Engineer: The target is a cytochrome c domain-containing protein from Wolinella succinogenes: MNFLKPLFLTFLLTFPLFAQESVEILYQRCVPCHGENGRKVALGKSSIIGGQSHDLLIQKLTAYQEGTLSIKGMGRLMQAQLRDYTYRDLENLSRYIESLH

The starting binder is a nanobody: QVQLVESGGGSVQAGGSLRLSCAASGYTYSSAWMGWFRQAPGKEREGVAALLLDDGGTYYADSVKGRFTVSLDNAKNTVYLQMNSLKPEDTALYYCAALGLNPGKSTHGLFKHYWGQGTQVTVSA

Predicted structure:
């Protein structure tokens, strides 16, 4: 029992690090415009995104990526920001942004 | 690897004009956008203007719309910021920026930000 726990624990520790790094990297793209905590108004035009519900955020992010949402003329710019993200990336990002204060 | 080199900063009187240049080198054809940010002393960096590489669309912060123009010379891989009717509140360090390909990535995390070193613009009353 004791000999298996160290090997099993070491293996588990490496997997969570990959997932955590991805979420933080996904959000770094947003920081210049929206701020580290999502509290900055981008280009004088955006809402404050930090703390918005993940249900609302995933709808907006998906619509931006698909090119079906534009707010104050920013739809194409937001689409370009999101075009290489998968749906799973957008889902993880929406939950991360919801957690920002 | 993408490198961005700004030039054209300087000092002018209010009402004057400057044109900033950003020469890009490396792999820029797949960049999503190129553009400009600025940071005044004691303030957070803010977006100024952006140009989408796929359709040429331009975007401006409300504080500069109508006075600044972003443009691209594809042949020179150079983005410009024409700044007209300059005001003292435009005084800042101006950075060229791009969202472009991340070397060694094939799918996930394809793009990252690239930044120039900045060029100073000072507008006196």
């Amino acid at each position: 029992m004791n000999f298996l726990k160290p090997l099993f624990l070491t293996f588990l520790l490496t997997f969570p690090l990959f997932a955590q790094e991805s979420v933080e990297i996904l959000y770094q793209r947003c920081v210049p415009c929206h701020g580290e905590n999502g509290r900055k108004v981008a280009l004088g035009k955006s809402s404050i995104i930090g703390g918005q519900s993940h249900d609302l955020l995933i709808q907006k992010l998906t619509a931006y990526q698909e090119g079906t949402l534009s707010i104050k003329g920013m739809g194409r710019l937001m689409q370009a920001q999101l075009r290489d993200y998968t749906y799973r990336d957008l889902e993880n990002l929406s939950r991360y942004i919801e957690s920002l204060h | 690897q993408v490198q961005l080199v700004e030039s054209g900063g300087g000092s002018v009187q209010a009402g004057g004009s400057l044109r900033l240049s950003c020469a890009a080198s490396g792999y820029t054809y797949s960049s999503a956008w190129m553009g400009w940010f600025r940071q005044a002393p004691g303030k957070e960096r803010e977006g100024v203007a952006a140009l989408l590489l796929d359709d040429g669309g331009t975007y401006y912060a409300d504080s500069v719309k109508g006075r600044f123009t972003v443009s691209l010379d594809n042949a020179k891989n150079t983005v410009y910021l024409q700044m007209n009717s300059l005001k003292p509140e435009d005084t800042a360090l101006y950075y060229c920026a791009a969202l472009g390909l991340n070397p060694g990535k094939s799918t996930h995390g394809l793009f990252k930000h690239y930044w120039g070193q900045g060029t100073q613009v000072t507008v006196s009353a």

How does it sit?

Analyst: Structures and binding outcomes here are all computed, not measured, and numbering is sequential along each chain, not an antibody scheme. CDR1 and CDR2 meet the target helix carrying Arg76, Leu77 and Gln81, while CDR3 reaches the target's Arg29, Asp84 and Asp89. The framework covers the target's Pro32 and Cys33 and its loop from Lys40 to Lys45.

Engineer: Would W33L+Y59T change predicted binding?

Analyst: Yes, it weakens it. Binder Trp33 packs on target Leu77 and Gln81 and hydrogen-bonds to Gln81; leucine keeps only Leu77. Binder Tyr59 lies against target Met74 and Leu77, whereas threonine touches Leu43 and Lys45 instead. Stripping aromatic cover from this patch probably costs, though either edit could be responsible.

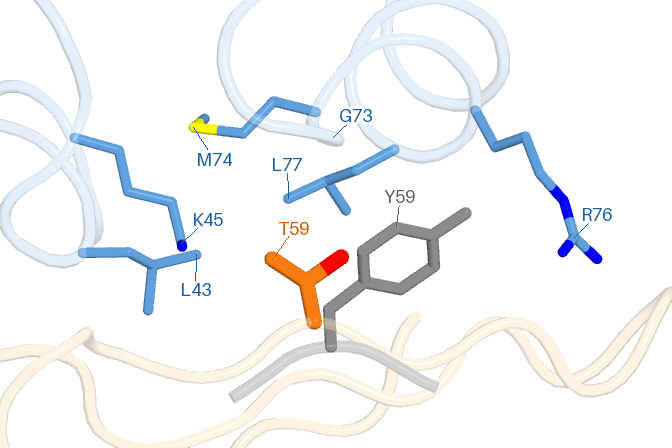
Y59T near target Leu43, Lys45, Met74 and Leu77, with the old side chain gray, the new one orange and target residues blue. The close-ups each come from a single predicted structure, whose polar contacts are dashed; the text follows the consensus of the predictions, so the two can differ.

Engineer: Up, down or flat after Y59L+G109Y?

Analyst: Flat, in the prediction. Binder Leu59 keeps target Leu77 and trades Met74 for Gly73. In CDR3, Gly109 only grazes target Asp84, while tyrosine packs against Leu26, Asp84 and Tyr85. Either both edits matter little or they cancel, and the starting design remains the parent.

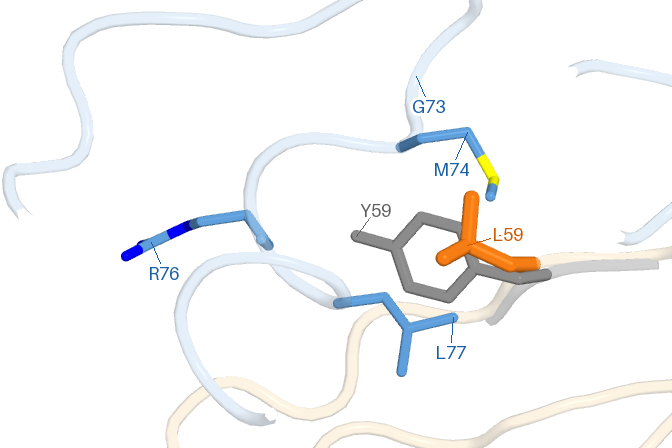
Y59L beside target Gly73, Met74 and Leu77.

Engineer: Is L110R harmful or helpful?

Analyst: Predicted to be helpful, so it enters the parent. This CDR3 position makes the same backbone hydrogen bond to target Asp84 before and after, and binder Trp33 loses its packing on target Gln81, so the contacts don't explain the gain. A positive charge may suit the acidic neighborhood of target Asp84 and Asp89.

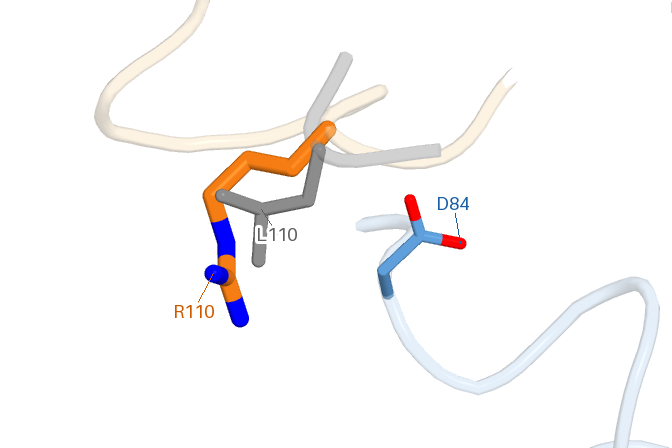
L110R beside target Asp84.

Engineer: Quick check on A32D+F111Y: gain, loss or wash?

Analyst: A predicted loss. In CDR1, Asp32 keeps alanine's contact with target Ala80 and adds a salt bridge to Arg83. But Tyr111 in CDR3 gives up phenylalanine's backbone hydrogen bonds to target Arg29 and Asp84, and its packing on Arg83. The new bridge seemingly can't compensate, though neither edit is isolated.

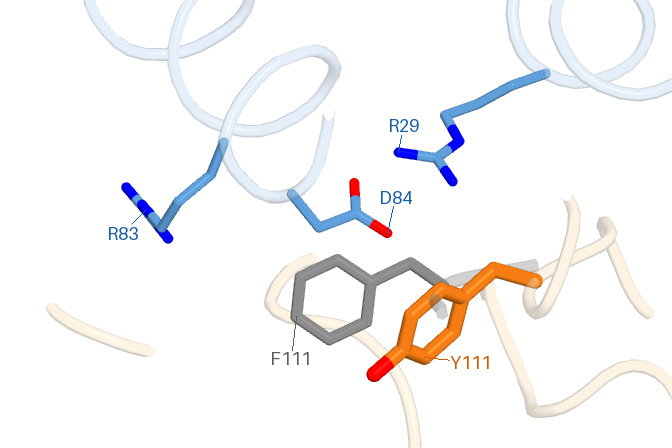
F111Y with target Arg29, Arg83 and Asp84.

Engineer: Would I regret ordering L52P+L99T?

Analyst: Probably; predicted binding gets worse. In CDR2, Pro52 trades leucine's contact with target Arg76 for Ala80, and in CDR3, Thr99 keeps target Arg29 but loses Gln81. The pose shifts, parting binder Trp33 from target Leu77 and binder Asp54 from target Arg76. Proline's rigidity or threonine's shorter reach could be the cause.

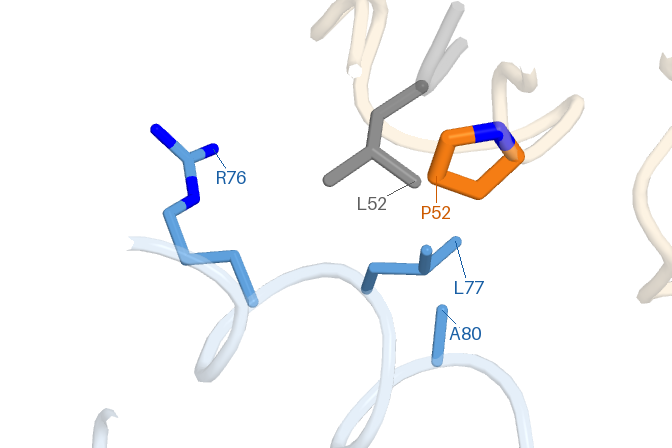
L52P with target Arg76, Leu77 and Ala80.

Engineer: Does F111A make the binder hold on any differently?

Analyst: Essentially no differently, as modelled. Alanine keeps the backbone hydrogen bond to target Arg29, but loses the one to Asp84 and the ring's packing on Arg83 and Asp84. Binder His108 picks up a backbone bond to that aspartate, perhaps compensating. The ring looks dispensable.

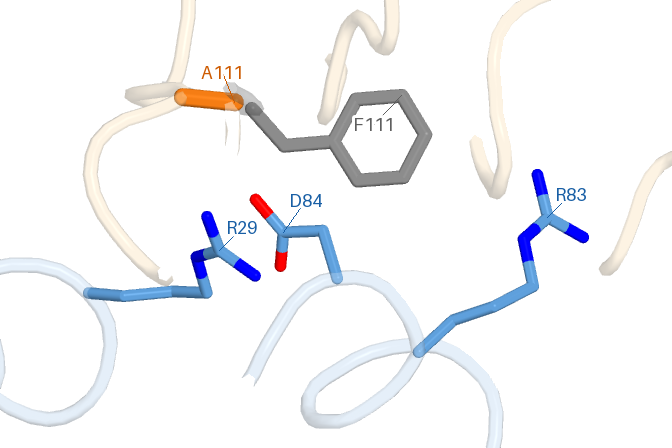
F111A with target Arg29, Arg83 and Asp84.

Engineer: Up, down or flat for D55Y?

Analyst: Predicted binding goes down. Asp55 in CDR2 forms a salt bridge with target Arg76, while tyrosine merely rests against it. The neighboring binder Asp54 loses its bridge to Arg76 too. That suggests this arginine wants an opposite charge, which packing can't replace.

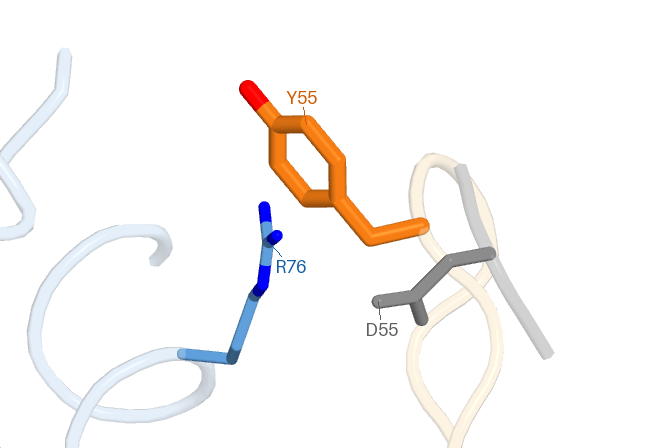
D55Y beside target Arg76.

Engineer: Does S30D+D55I help or harm?

Analyst: It harms predicted binding. Ser30 in CDR1 only brushes target Arg83, and aspartate there finds no lasting partner. Binder Ile55 packs on target Arg76, and the bridges from positions 54 and 55 vanish again. The resemblance to the previous step points toward the lost charge at 55.

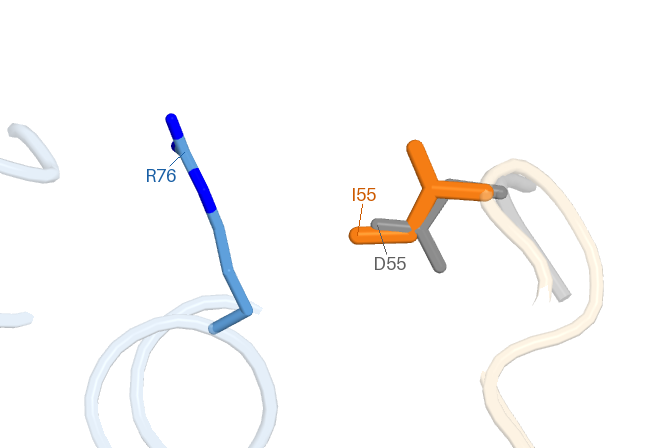
D55I beside target Arg76.

Engineer: L52V+H113I: gain, loss or wash?

Analyst: A predicted gain, and both edits join L110R in the parent. Binder Val52 keeps target Leu77 and exchanges Arg76 for Ala80, while binder Ala50 also settles against Leu77. In CDR3, Ile113 keeps histidine's packing on target Arg29 but not Pro32. Binder Asp54 leaves target Arg76 and now pairs with Arg83. A compact valine may let CDR2 fit the helix more snugly, but the credit belongs to the pair.

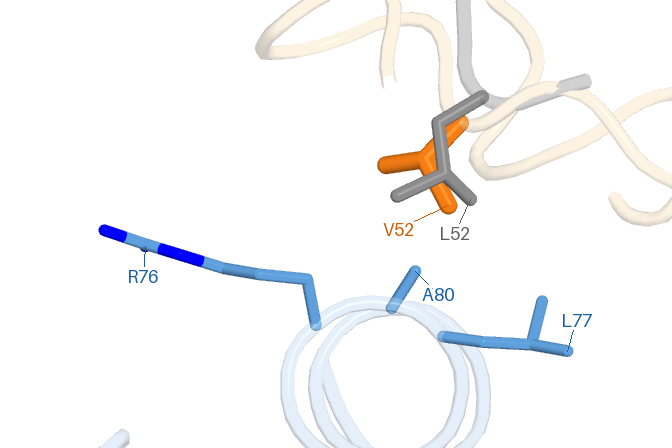
L52V with target Arg76, Leu77 and Ala80.

Engineer: Is A32L+H108S an order I'd regret?

Analyst: Not really; predicted binding is about unchanged. Binder Leu32 extends alanine's reach from target Ala80 to Arg83, and Ser108 hydrogen-bonds to target Asp89, where this parent's histidine has no stable contact. However, binder Arg110 loses the salt bridge to Asp89 and the packing on target Tyr85 that it has in this parent. It looks like an even trade.

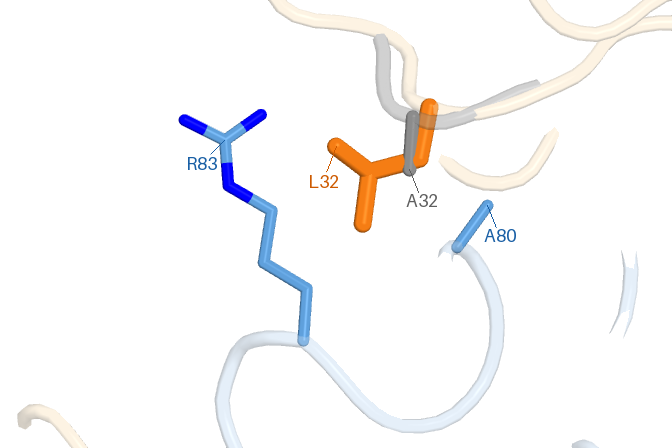
A32L with target Ala80 and Arg83.

Engineer: Would F111L alter binding relative to the parent?

Analyst: Hardly at all, by prediction. Leucine reproduces phenylalanine's backbone hydrogen bonds to target Arg29 and Asp84 and its packing on Arg83 and Asp84, so an aliphatic side chain seems to serve. Binder Asp54 loses its bridge to target Arg83 without evident cost.

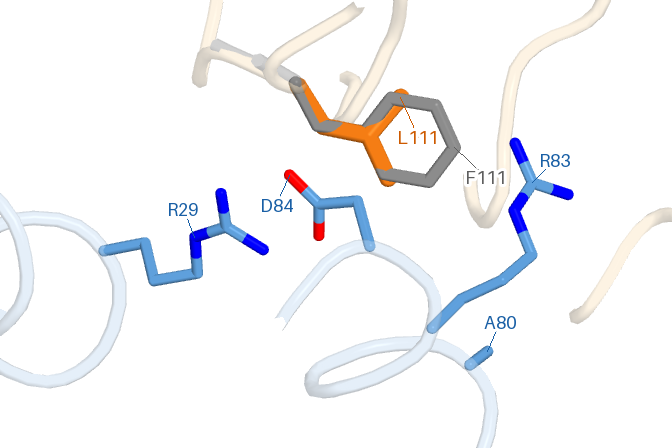
F111L among target Arg29, Ala80, Arg83 and Asp84.

Engineer: Up, down or flat with L53T?

Analyst: Computed binding is flat. Neither leucine nor threonine at this CDR2 position holds a contact with the target. The bridge from binder Asp54 to target Arg83 drops out again, suggesting it is secondary.

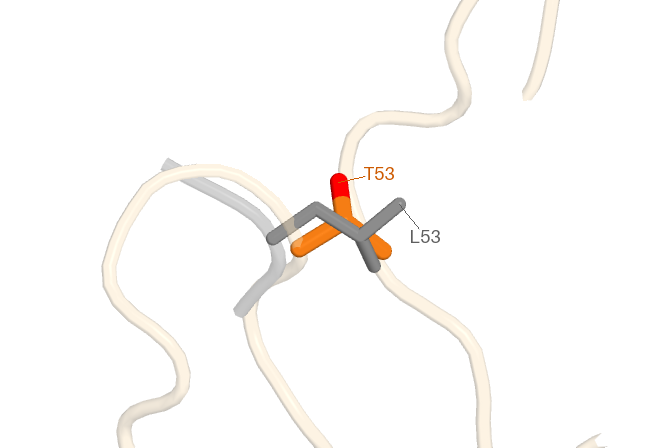
L53T, with no target residue close enough to draw.

Engineer: Is G104L+F111A helpful or harmful?

Analyst: Neither, the prediction says. Position 104 in CDR3 makes no lasting target contact as glycine or leucine. Binder Ala111 sheds the ring's packing but keeps its backbone bonds to target Arg29 and Asp84, which need no large side chain.

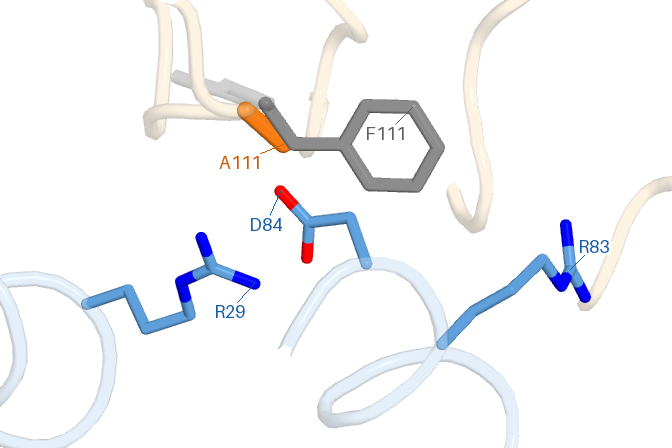
F111A beside target Arg29, Arg83 and Asp84.

Engineer: And G57S, gain, loss or wash?

Analyst: A predicted wash. Gly57 in CDR2 has no settled contact, and serine only skims target Arg76, probably too lightly to matter.

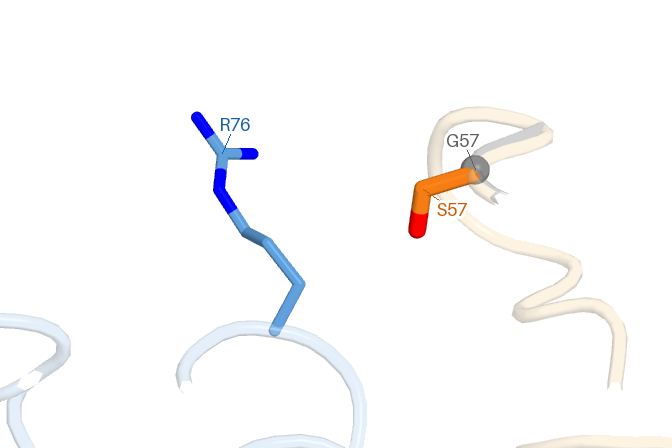
G57S near target Arg76.

Engineer: Would I be sorry to order L53T+F111A?

Analyst: Not really; expected binding stays about level. Binder Thr53 still has no partner, and Ala111 again keeps its backbone bonds while losing its packing. Binder Arg110 lets go of target Tyr85 and Asp89, but binder Leu101 and Thr107 engage target Asp84, and binder Asp54 regains target Arg76. These shifts may balance out.

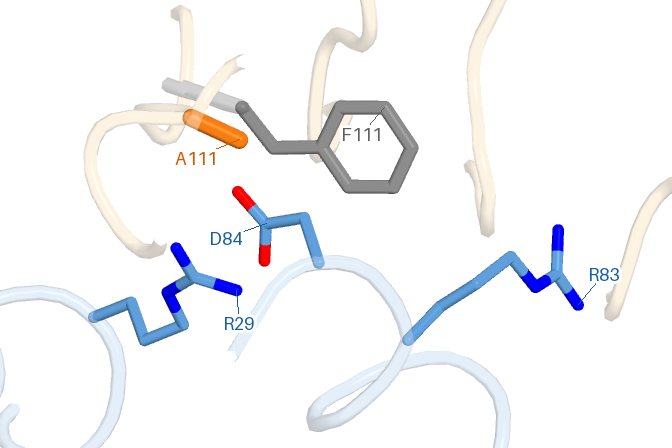
F111A alongside target Arg29, Arg83 and Asp84.

Engineer: Would V52Y+D55Q bind any differently from the parent?

Analyst: Yes, far more weakly in the prediction. Binder Tyr52 packs on target Arg76 and Leu77, losing valine's contact with Ala80, and neutral Gln55 replaces the Arg76 salt bridge with glancing contacts to Arg76 and Gln79. Binder Ala50 and Tyr59 come off target Leu77, and binder Tyr60 loses its backbone bond to target Lys45. The bulky ring may wedge CDR2 away, compounding the lost charge.

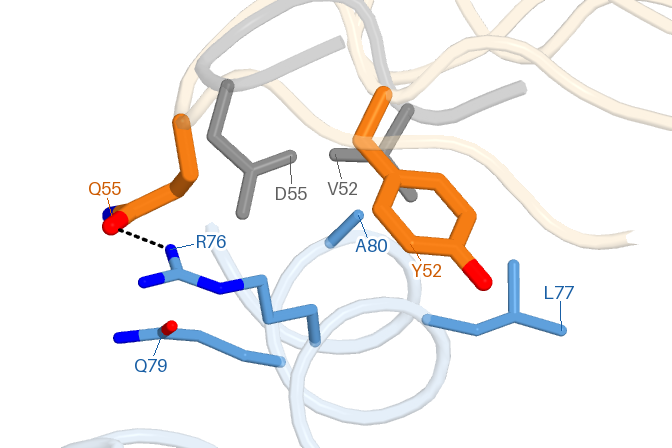
V52Y+D55Q with target Arg76, Leu77, Gln79 and Ala80.

Engineer: Up, down or flat after V52Y+R110K?

Analyst: Far down, as predicted binding goes. Binder Tyr52 keeps valine's partners, adds packing on target Arg76 and hydrogen-bonds to the backbone of Arg76 and Leu77. Binder Lys110 contacts target Asp84 in place of arginine's Tyr85 and Asp89, and binder Leu99 loses target Arg29 and Gln81. Tyrosine at 52 is common to both large drops, so crowding is plausible despite its extra contacts, but it never appears alone.

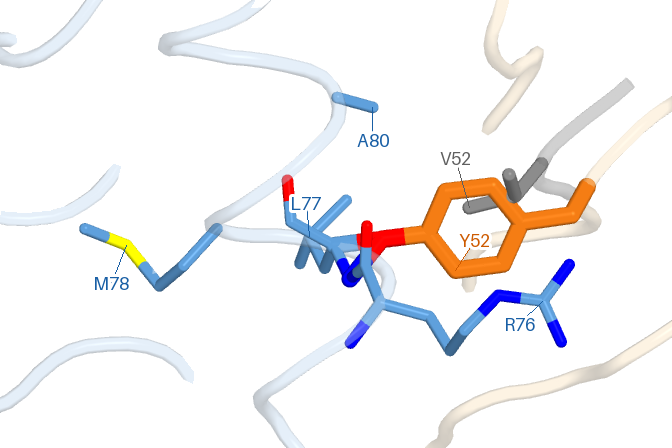
V52Y with target Arg76, Leu77, Met78 and Ala80.

Engineer: Which design comes out best overall?

Analyst: The one carrying L52V+L110R+H113I, with a confidently modelled interface and far better predicted binding than the start: QVQLVESGGGSVQAGGSLRLSCAASGYTYSSAWMGWFRQAPGKEREGVAALVLDDGGTYYADSVKGRFTVSLDNAKNTVYLQMNSLKPEDTALYYCAALGLNPGKSTHGRFKIYWGQGTQVTVSA

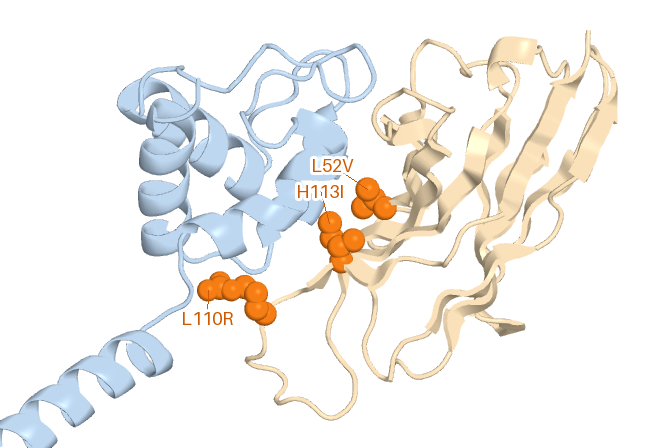
The whole final complex, with the target pale blue, the binder pale orange and the side chains that differ from the start as orange spheres.

Engineer: So what does this target want from a binder?

Analyst: The predictions favor hydrophobic cover around target Leu77, from binder Trp33, Ala50, Tyr59 and a compact Val52, with Asp55 countering target Arg76. In CDR3 they favor Arg110 by target Tyr85 and Asp89, with Leu99 and Ile113 against target Arg29, though valine and isoleucine are only supported as a pair. Position 111 appears to contribute through its backbone, accepting phenylalanine, leucine or alanine, and the edits at 53, 57 and 104 make little difference.

The framework contacts persist in the best design but are untested by edits: binder Phe37 and Trp115 on target Pro32, and binder Arg45, Tyr60, Ala61 and Asp62 along the target's Lys40 to Lys45 loop.

The predictions argue against removing the charge at 55 and, less cleanly, against tyrosine or proline at 52, tyrosine at 111, or shrinking 33 and 59 together. Extra contacts alone don't ensure a better predicted binder.